Researcher: A phenylalanine juts from a helix near one end of this site on the putative catalytic core domain of a MazG NTP pyrophosphohydrolase, from candidate-phyla bacteria.

The target reads: MKSVTNQKMTIEKLVTEYQEISNFLNKRWPLKDKEQQIFARTMKIVEELGELSDEILTSMNLARDSKIARFSQENMQDEFADVFGSLILLAIELNIDITQVMRKKIDFTRERFGIDKKD

The starting minibinder, with two helices, reads: SDEEEQRRHKREFIRALQRAIDLLERLLEAVVNAIAVKNDGESSPEEIEEAKEDAIDAREDFKEAVRKAKEAFKRLQ

Co-folded model of the target and the binder:
Amino acid sequence: MKSVTNQKMTIEKLVTEYQEISNFLNKRWPLKDKEQQIFARTMKIVEELGELSDEILTSMNLARDSKIARFSQENMQDEFADVFGSLILLAIELNIDITQVMRKKIDFTRERFGIDKKD
Amino acid sequence: SDEEEQRRHKREFIRALQRAIDLLERLLEAVVNAIAVKNDGESSPEEIEEAKEDAIDAREDFKEAVRKAKEAFKRLQ
């Protein structure tokens, strides 16, 4: 039985759940074709990166006083999740195997920096 | 024709999105600069305020560009 507080999120679960979200969004707000779906997902990433940047500035007191007064760590975490989720949604529209490409990137990065080396 | 109008709307959307991406780059540069100025022990209060205002201005320009890209996307739909 699944519980939100007791579940470990794997990359495979993340991808599966975002596929379900993608299916819902495409049914609820249909677009003409794949090109428009890709455009919408790309535009969303741009927007959410701006929002995350705004939360970063706010966290550092580099915003108007009214915005600083309303800052919460949870809001910044929400904007990070929006950026990350938007990237996953675009990857789905592009048919990118997120698990595979991330495994390859992590392995390459570990090798490049010698992270797994033992002296 | 409908095809010509659709191509025009697509070009308008792509240009609006490119503008928003350009302004996102400028916003990110302003963020990095504001952080550097704030963390520099030699910065005056006036320098910190100027960097803050530059970032606020970049943010406003960026948000307007996003709004315009969304409007252009609606015409493309």

What happens with the binder swaps L27Q and V66P?

Modeller: Every structure and outcome here is computed, so treat it as plausible but unconfirmed by measurement. L27 rests against target S53, and V66 against target E47. The pair is predicted to weaken binding. Q27 hydrogen-bonds to S53 and P66 still meets E47. Proline may disturb the second helix, though the two effects cannot be separated.

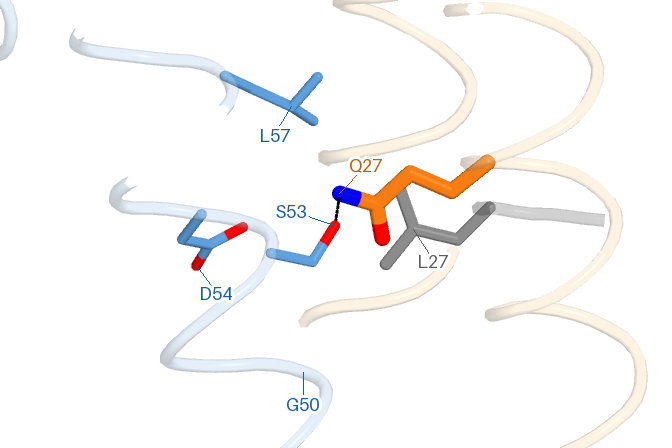
L27Q near target G50, S53, D54 and L57, with the old side chain gray, the new one orange and target residues blue. Each close-up shows one of several predicted models, with close polar atoms joined by dashes; the discussion ignores those that don't recur across predictions.

Researcher: And V66R alone?

Modeller: Replacing that valine beside target E47 makes the modelled interaction weaker. Arginine keeps the contact and forms a salt bridge with target E51, while binder F73 loses target Q36. The added charge pair apparently cannot compensate for a poorer fit.

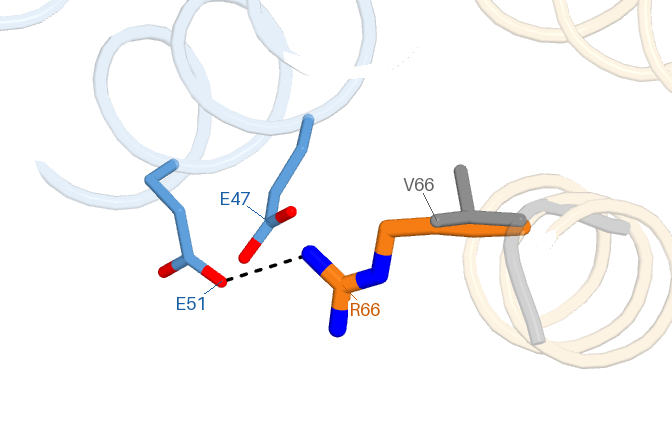
V66R beside target E47 and E51.

Researcher: What about L17Y with L24Q?

Modeller: L17 touches target M43, and L24 lies against target V46 and L49. This variant is predicted to bind far more weakly. It has no reliable placement on the target, so new contacts are unknown. Both swaps bring polar groups to a hydrophobic surface, which may be the cost.

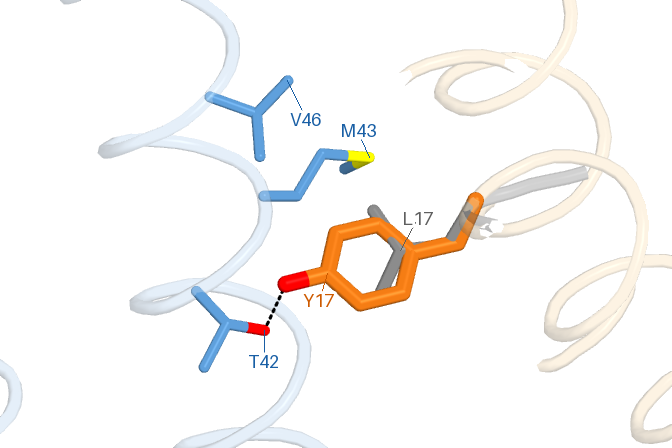
L17Y with target T42, M43 and V46.

Researcher: How do R59K and F62Q fare?

Modeller: R59 makes a salt bridge with target D54 but sits near the positive target K67. F62 covers target V46 and G50. The modelled interaction gets stronger, and this variant becomes the incumbent, the design that later swaps build on. K59 stays against D54, Q62 hydrogen-bonds to the V46 backbone, and binder L27 gains target G50, although binder K10 and L76 lose contacts. Reduced repulsion, the new hydrogen bond or both could account for it.

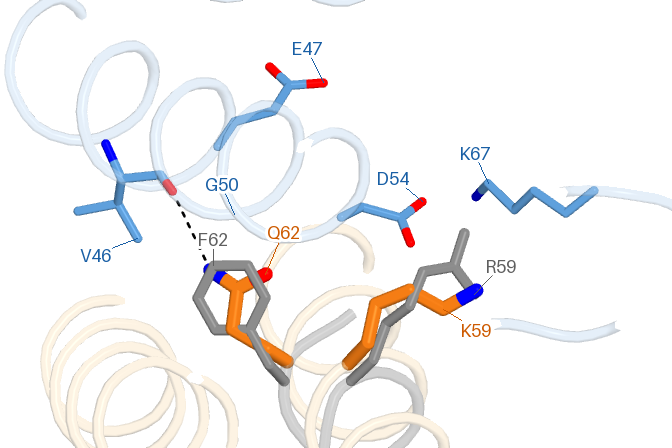
R59K and F62Q among target V46, E47, G50, D54 and K67.

Researcher: What do F13W and L24W do?

Modeller: F13 sits against target F39 and M43, and L24 against target V46 and L49. Together the swaps are predicted to weaken binding greatly. W13 keeps only F39, while W24 keeps L49 and trades V46 for a hydrogen bond to target S53. Binder I14 also loses F39. The larger rings probably disrupt the close fit between helices.

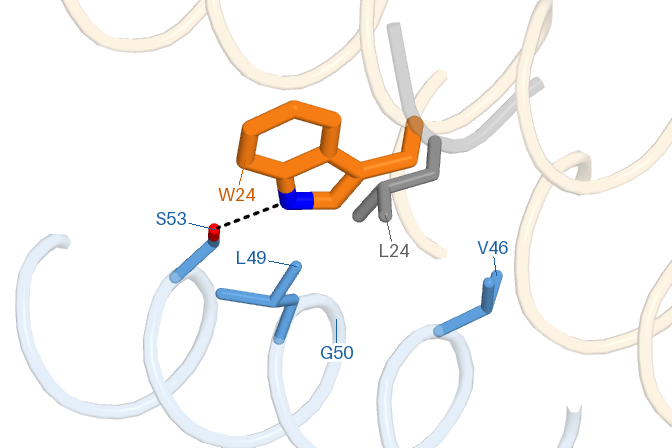
L24W alongside target V46, L49, G50 and S53.

Researcher: And F13Y with L27H?

Modeller: F13 contacts target F39 and M43, while L27 lies over target G50 and S53. The modelled interaction gets much weaker. No dependable bound arrangement emerges. Burying a hydroxyl or a polar ring could be costly, but neither swap can be singled out.

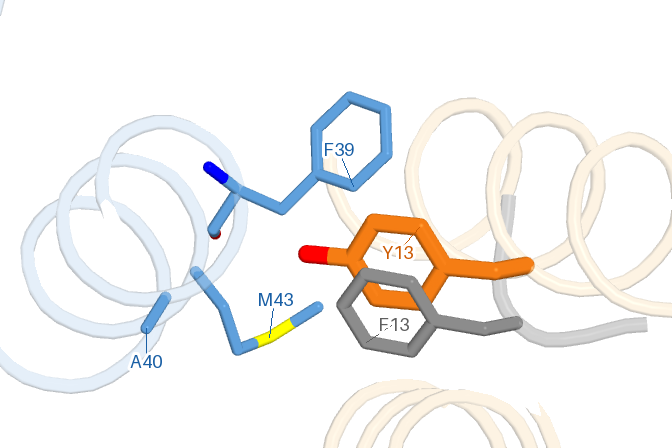
F13Y near target F39, A40 and M43.

Researcher: What follows from K52M and K70Q?

Modeller: K52 lies along target L62 and A63 and hydrogen-bonds to the A63 backbone. K70 touches target M43 and pairs with the charge of target E47. The variant is predicted to bind more weakly. Both new side chains keep the nonpolar contacts, but M52 lacks the backbone bond, and Q70 replaces the salt bridge with a hydrogen bond. Those losses may outweigh the contacts that binder K10 and L76 regain.

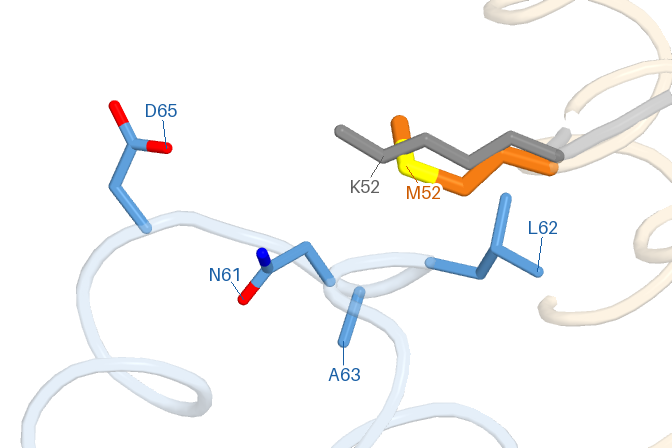
K52M beside target N61, L62, A63 and D65.

Researcher: How about K52E with Q77V?

Modeller: K52 holds that same target loop, and the binder's terminal Q77 touches target L31. Predicted binding weakens sharply. V77 reaches target Q36 as well as L31. E52 remains against L62 and A63 but loses the backbone hydrogen bond, and its negative charge may be unwelcome near target D65. The valine's share is unclear.

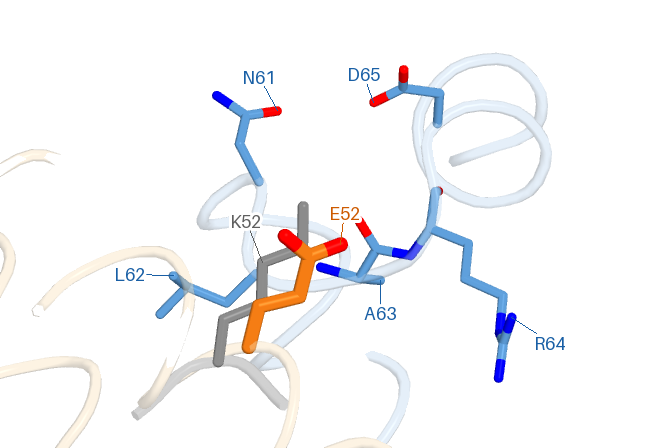
K52E with target N61, L62, A63, R64 and D65.

Researcher: What does I14L do?

Modeller: I14 leans on target F39, the jutting phenylalanine. The swap is predicted to strengthen binding and joins the incumbent. L14 keeps that contact, and binder K10 returns to the ring. Leucine branches farther from the backbone and generally suits a helix better, which may improve the fit around F39.

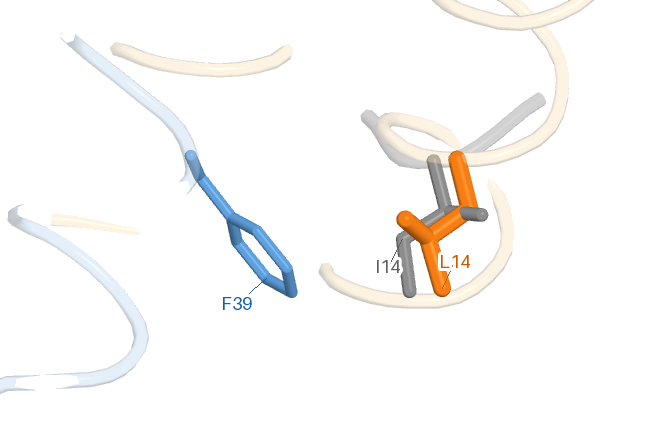
I14L next to target F39.

Researcher: And E47D, at the binder's own position 47?

Modeller: That glutamate has no lasting contact with the target. The modelled interaction is essentially unchanged, so the incumbent stays. Aspartate makes no regular contact either, and keeping the same charge away from the interface presumably changes little.

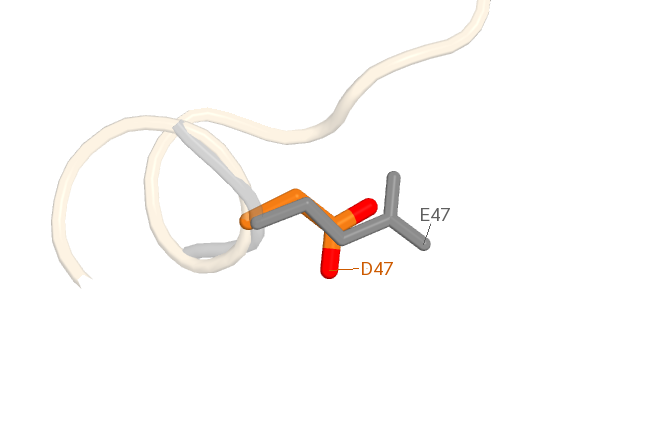
Binder E47D, with no target residue close enough to draw.

Researcher: What about K59R with K70V?

Modeller: K59 touches target D54, while K70 meets target M43 and bridges to target E47. Predicted binding stays about level, and neither swap is kept. R59 forms salt bridges with target E51 and D54 and hydrogen-bonds to the target G50 backbone. V70 retains M43 but gives up the salt bridge. Gains at one position may offset losses at the other.

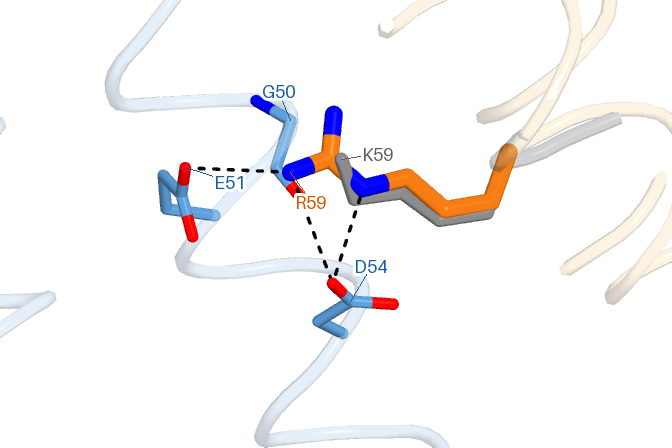
K59R among target G50, E51 and D54.

Researcher: How does the variant with I35S and V66F compare?

Modeller: I35 rests on target M60, and V66 on target E47. The variant is predicted to bind much more weakly. S35 still touches M60 and F66 adds target M43, but binder L17 loses M43, and binder L27 and K38 also shed contacts. The ring may crowd its neighbours, while serine offers M60 less nonpolar surface.

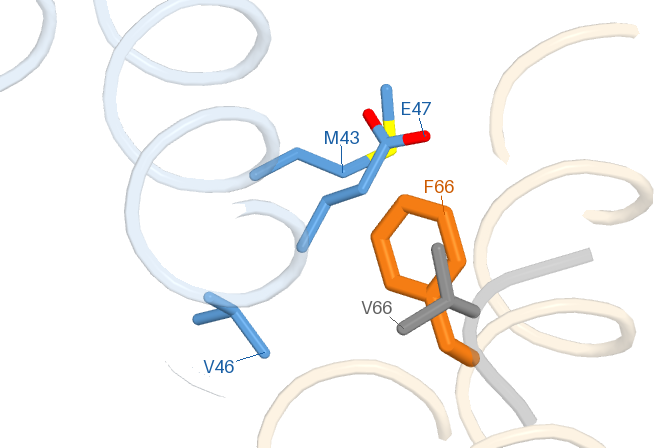
V66F near target M43, V46 and E47.

Researcher: And Q6H with A55I?

Modeller: Q6 only grazes target K32 and Q36, whereas A55 tucks against target L57. The modelled interaction gets far weaker. H6 remains marginal, and I55 meets target L62 instead of L57. Binder L27 loses target G50 and S53, and binder I35 loses target M60. This suggests that extra bulk at 55 shifts the binder, although that swap is not isolated.

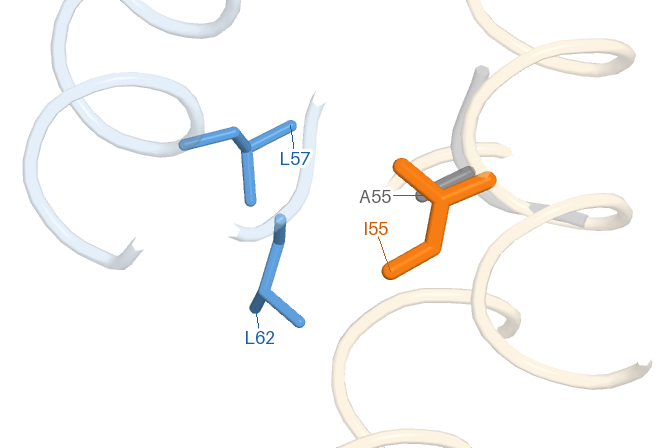
A55I beside target L57 and L62.

Researcher: What comes of I56H and K70R?

Modeller: Binder I56 contacts target A63 and R64, and K70 contacts target M43 and E47. These swaps are predicted to weaken binding. R70 preserves the lysine's contacts. H56 hydrogen-bonds to R64 but leaves A63, R64 switches its salt bridge from binder E60 to E53, and binder K52 loses its backbone bond. Disturbance at this loop is a plausible cause, though binder F13 also loses M43.

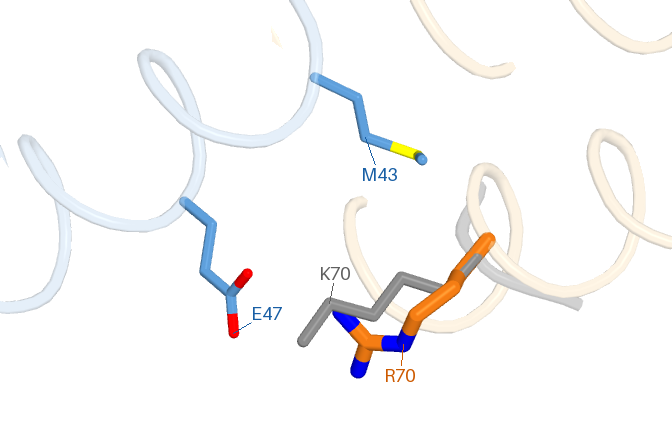
K70R with target M43 and E47.

Researcher: What about L17Y paired with A34F?

Modeller: L17 lies against target M43, and A34 against target L62. Binding is predicted to be far weaker, and the complex is too uncertain to read contacts from. Both variants containing Y17 fare this way, which casts suspicion on tyrosine, but each carries another swap that could be responsible.

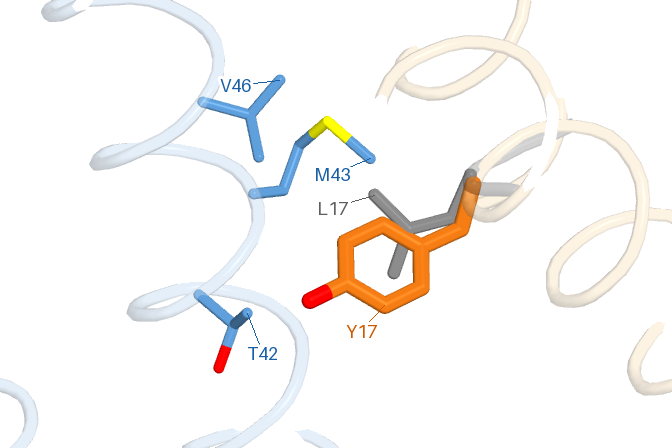
L17Y alongside target T42, M43 and V46.

Researcher: And V31M with E42S?

Modeller: Binder V31 touches target L57, while E42, in the binder's loop, has no persistent target partner. This variant is predicted to bind more tightly, and both swaps pass into the incumbent. M31 spans target S53, I56 and L57, and S42 stays out of the interface. The longer, flexible methionine is the likelier contributor, though neither swap appears alone.

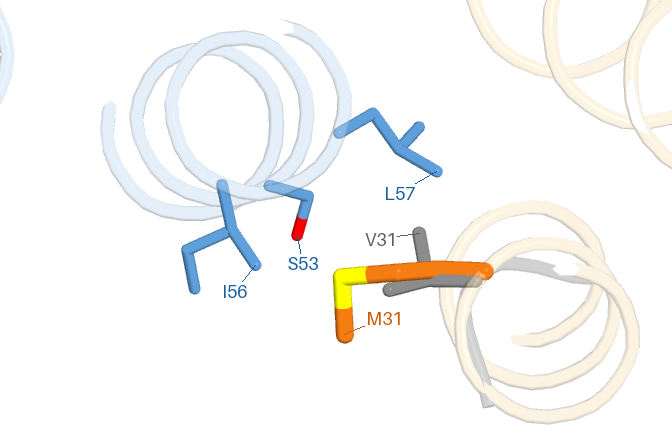
V31M beside target S53, I56 and L57.

Researcher: What does A69P do?

Modeller: A69 just brushes target M43. The modelled interaction gets much weaker. P69 sits more fully against M43, and binder F73 and L76 gain target F39, while binder L27 loses target G50. The contacts hardly explain so large a drop. Proline lacks the backbone amide hydrogen that a helix needs, so it probably distorts the second helix.

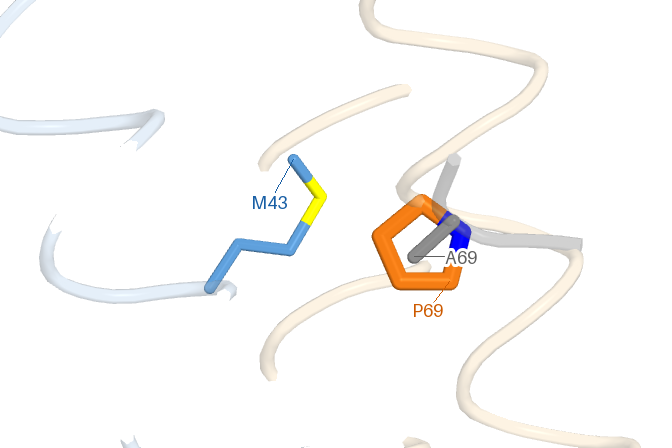
A69P next to target M43.

Researcher: How about the binder swaps E47D and E71A?

Modeller: Neither glutamate consistently reaches the target. Predicted binding is about the same, and the incumbent stands. The replacements also stay clear of the interface, which likely explains the indifference.

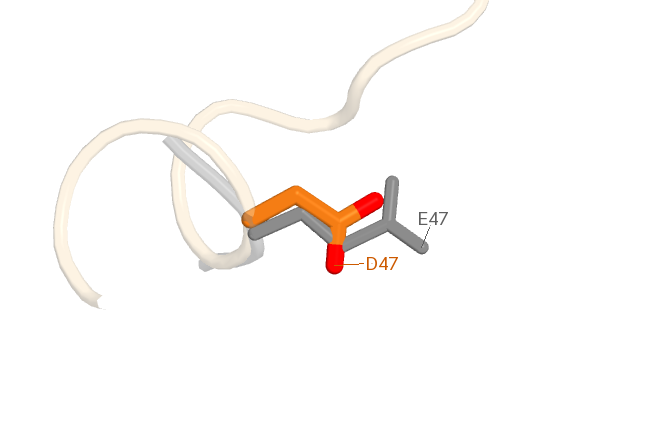
Binder E47D, with no target residue within drawing range.

Researcher: And L23A?

Modeller: L23 sits on the first helix without a regular target contact. The modelled interaction holds roughly steady, so the swap is not kept. Alanine finds no partner either, suggesting that the interface does not depend on this side chain.

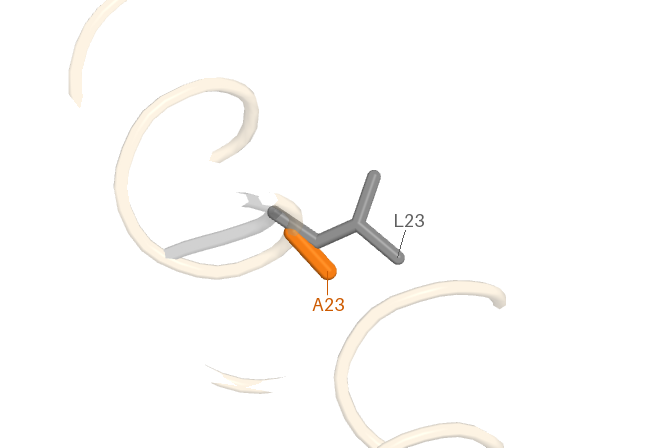
L23A, with no target residue near enough to show.

Researcher: Which design comes out best overall?

Modeller: The incumbent carrying I14L, V31M, E42S, R59K and F62Q, which is predicted to bind far more tightly than the start.

Its sequence is: SDEEEQRRHKREFLRALQRAIDLLERLLEAMVNAIAVKNDGSSSPEEIEEAKEDAIDAKEDQKEAVRKAKEAFKRLQ

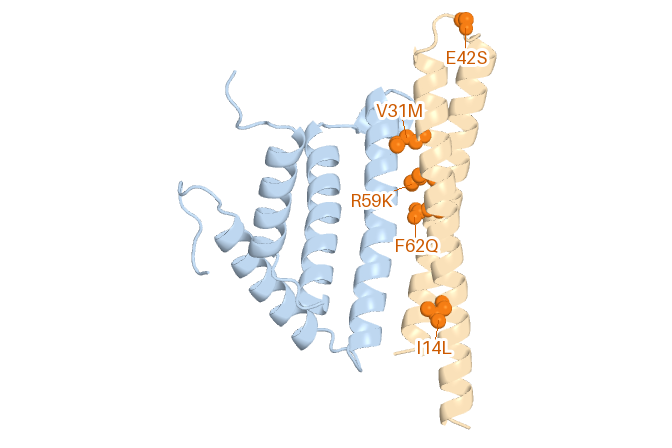
The final complex, with the target pale blue, the binder pale orange and side chains that differ from the start as orange spheres.

Researcher: So what does this target want from a binder?

Modeller: The predictions favor a closely fitted nonpolar stripe on the first helix. Binder F13 and L14 meet target F39, L17 meets M43, L24 covers V46 and L49, L27 lies over G50 and S53, and M31 reaches I56 and L57. Leucine at 14 is the only improvement shown by a single swap.

On the second helix, they favor well-placed polar groups: binder K52 and Q62 bonding to the target backbone at A63 and V46, and lysine or perhaps arginine at 59 facing target D54. Binder K70 pairs with target E47, although valine is tolerated alongside R59. Compact nonpolar residues appear to suit binder positions 34, 55 and 66, and isoleucine 35 and 56.

They disfavor proline in the second helix and arginine at 66. Paired swaps also argue against larger rings or polar groups in the nonpolar stripe, and against giving up K52. An added contact seems to help only when the surrounding fit survives.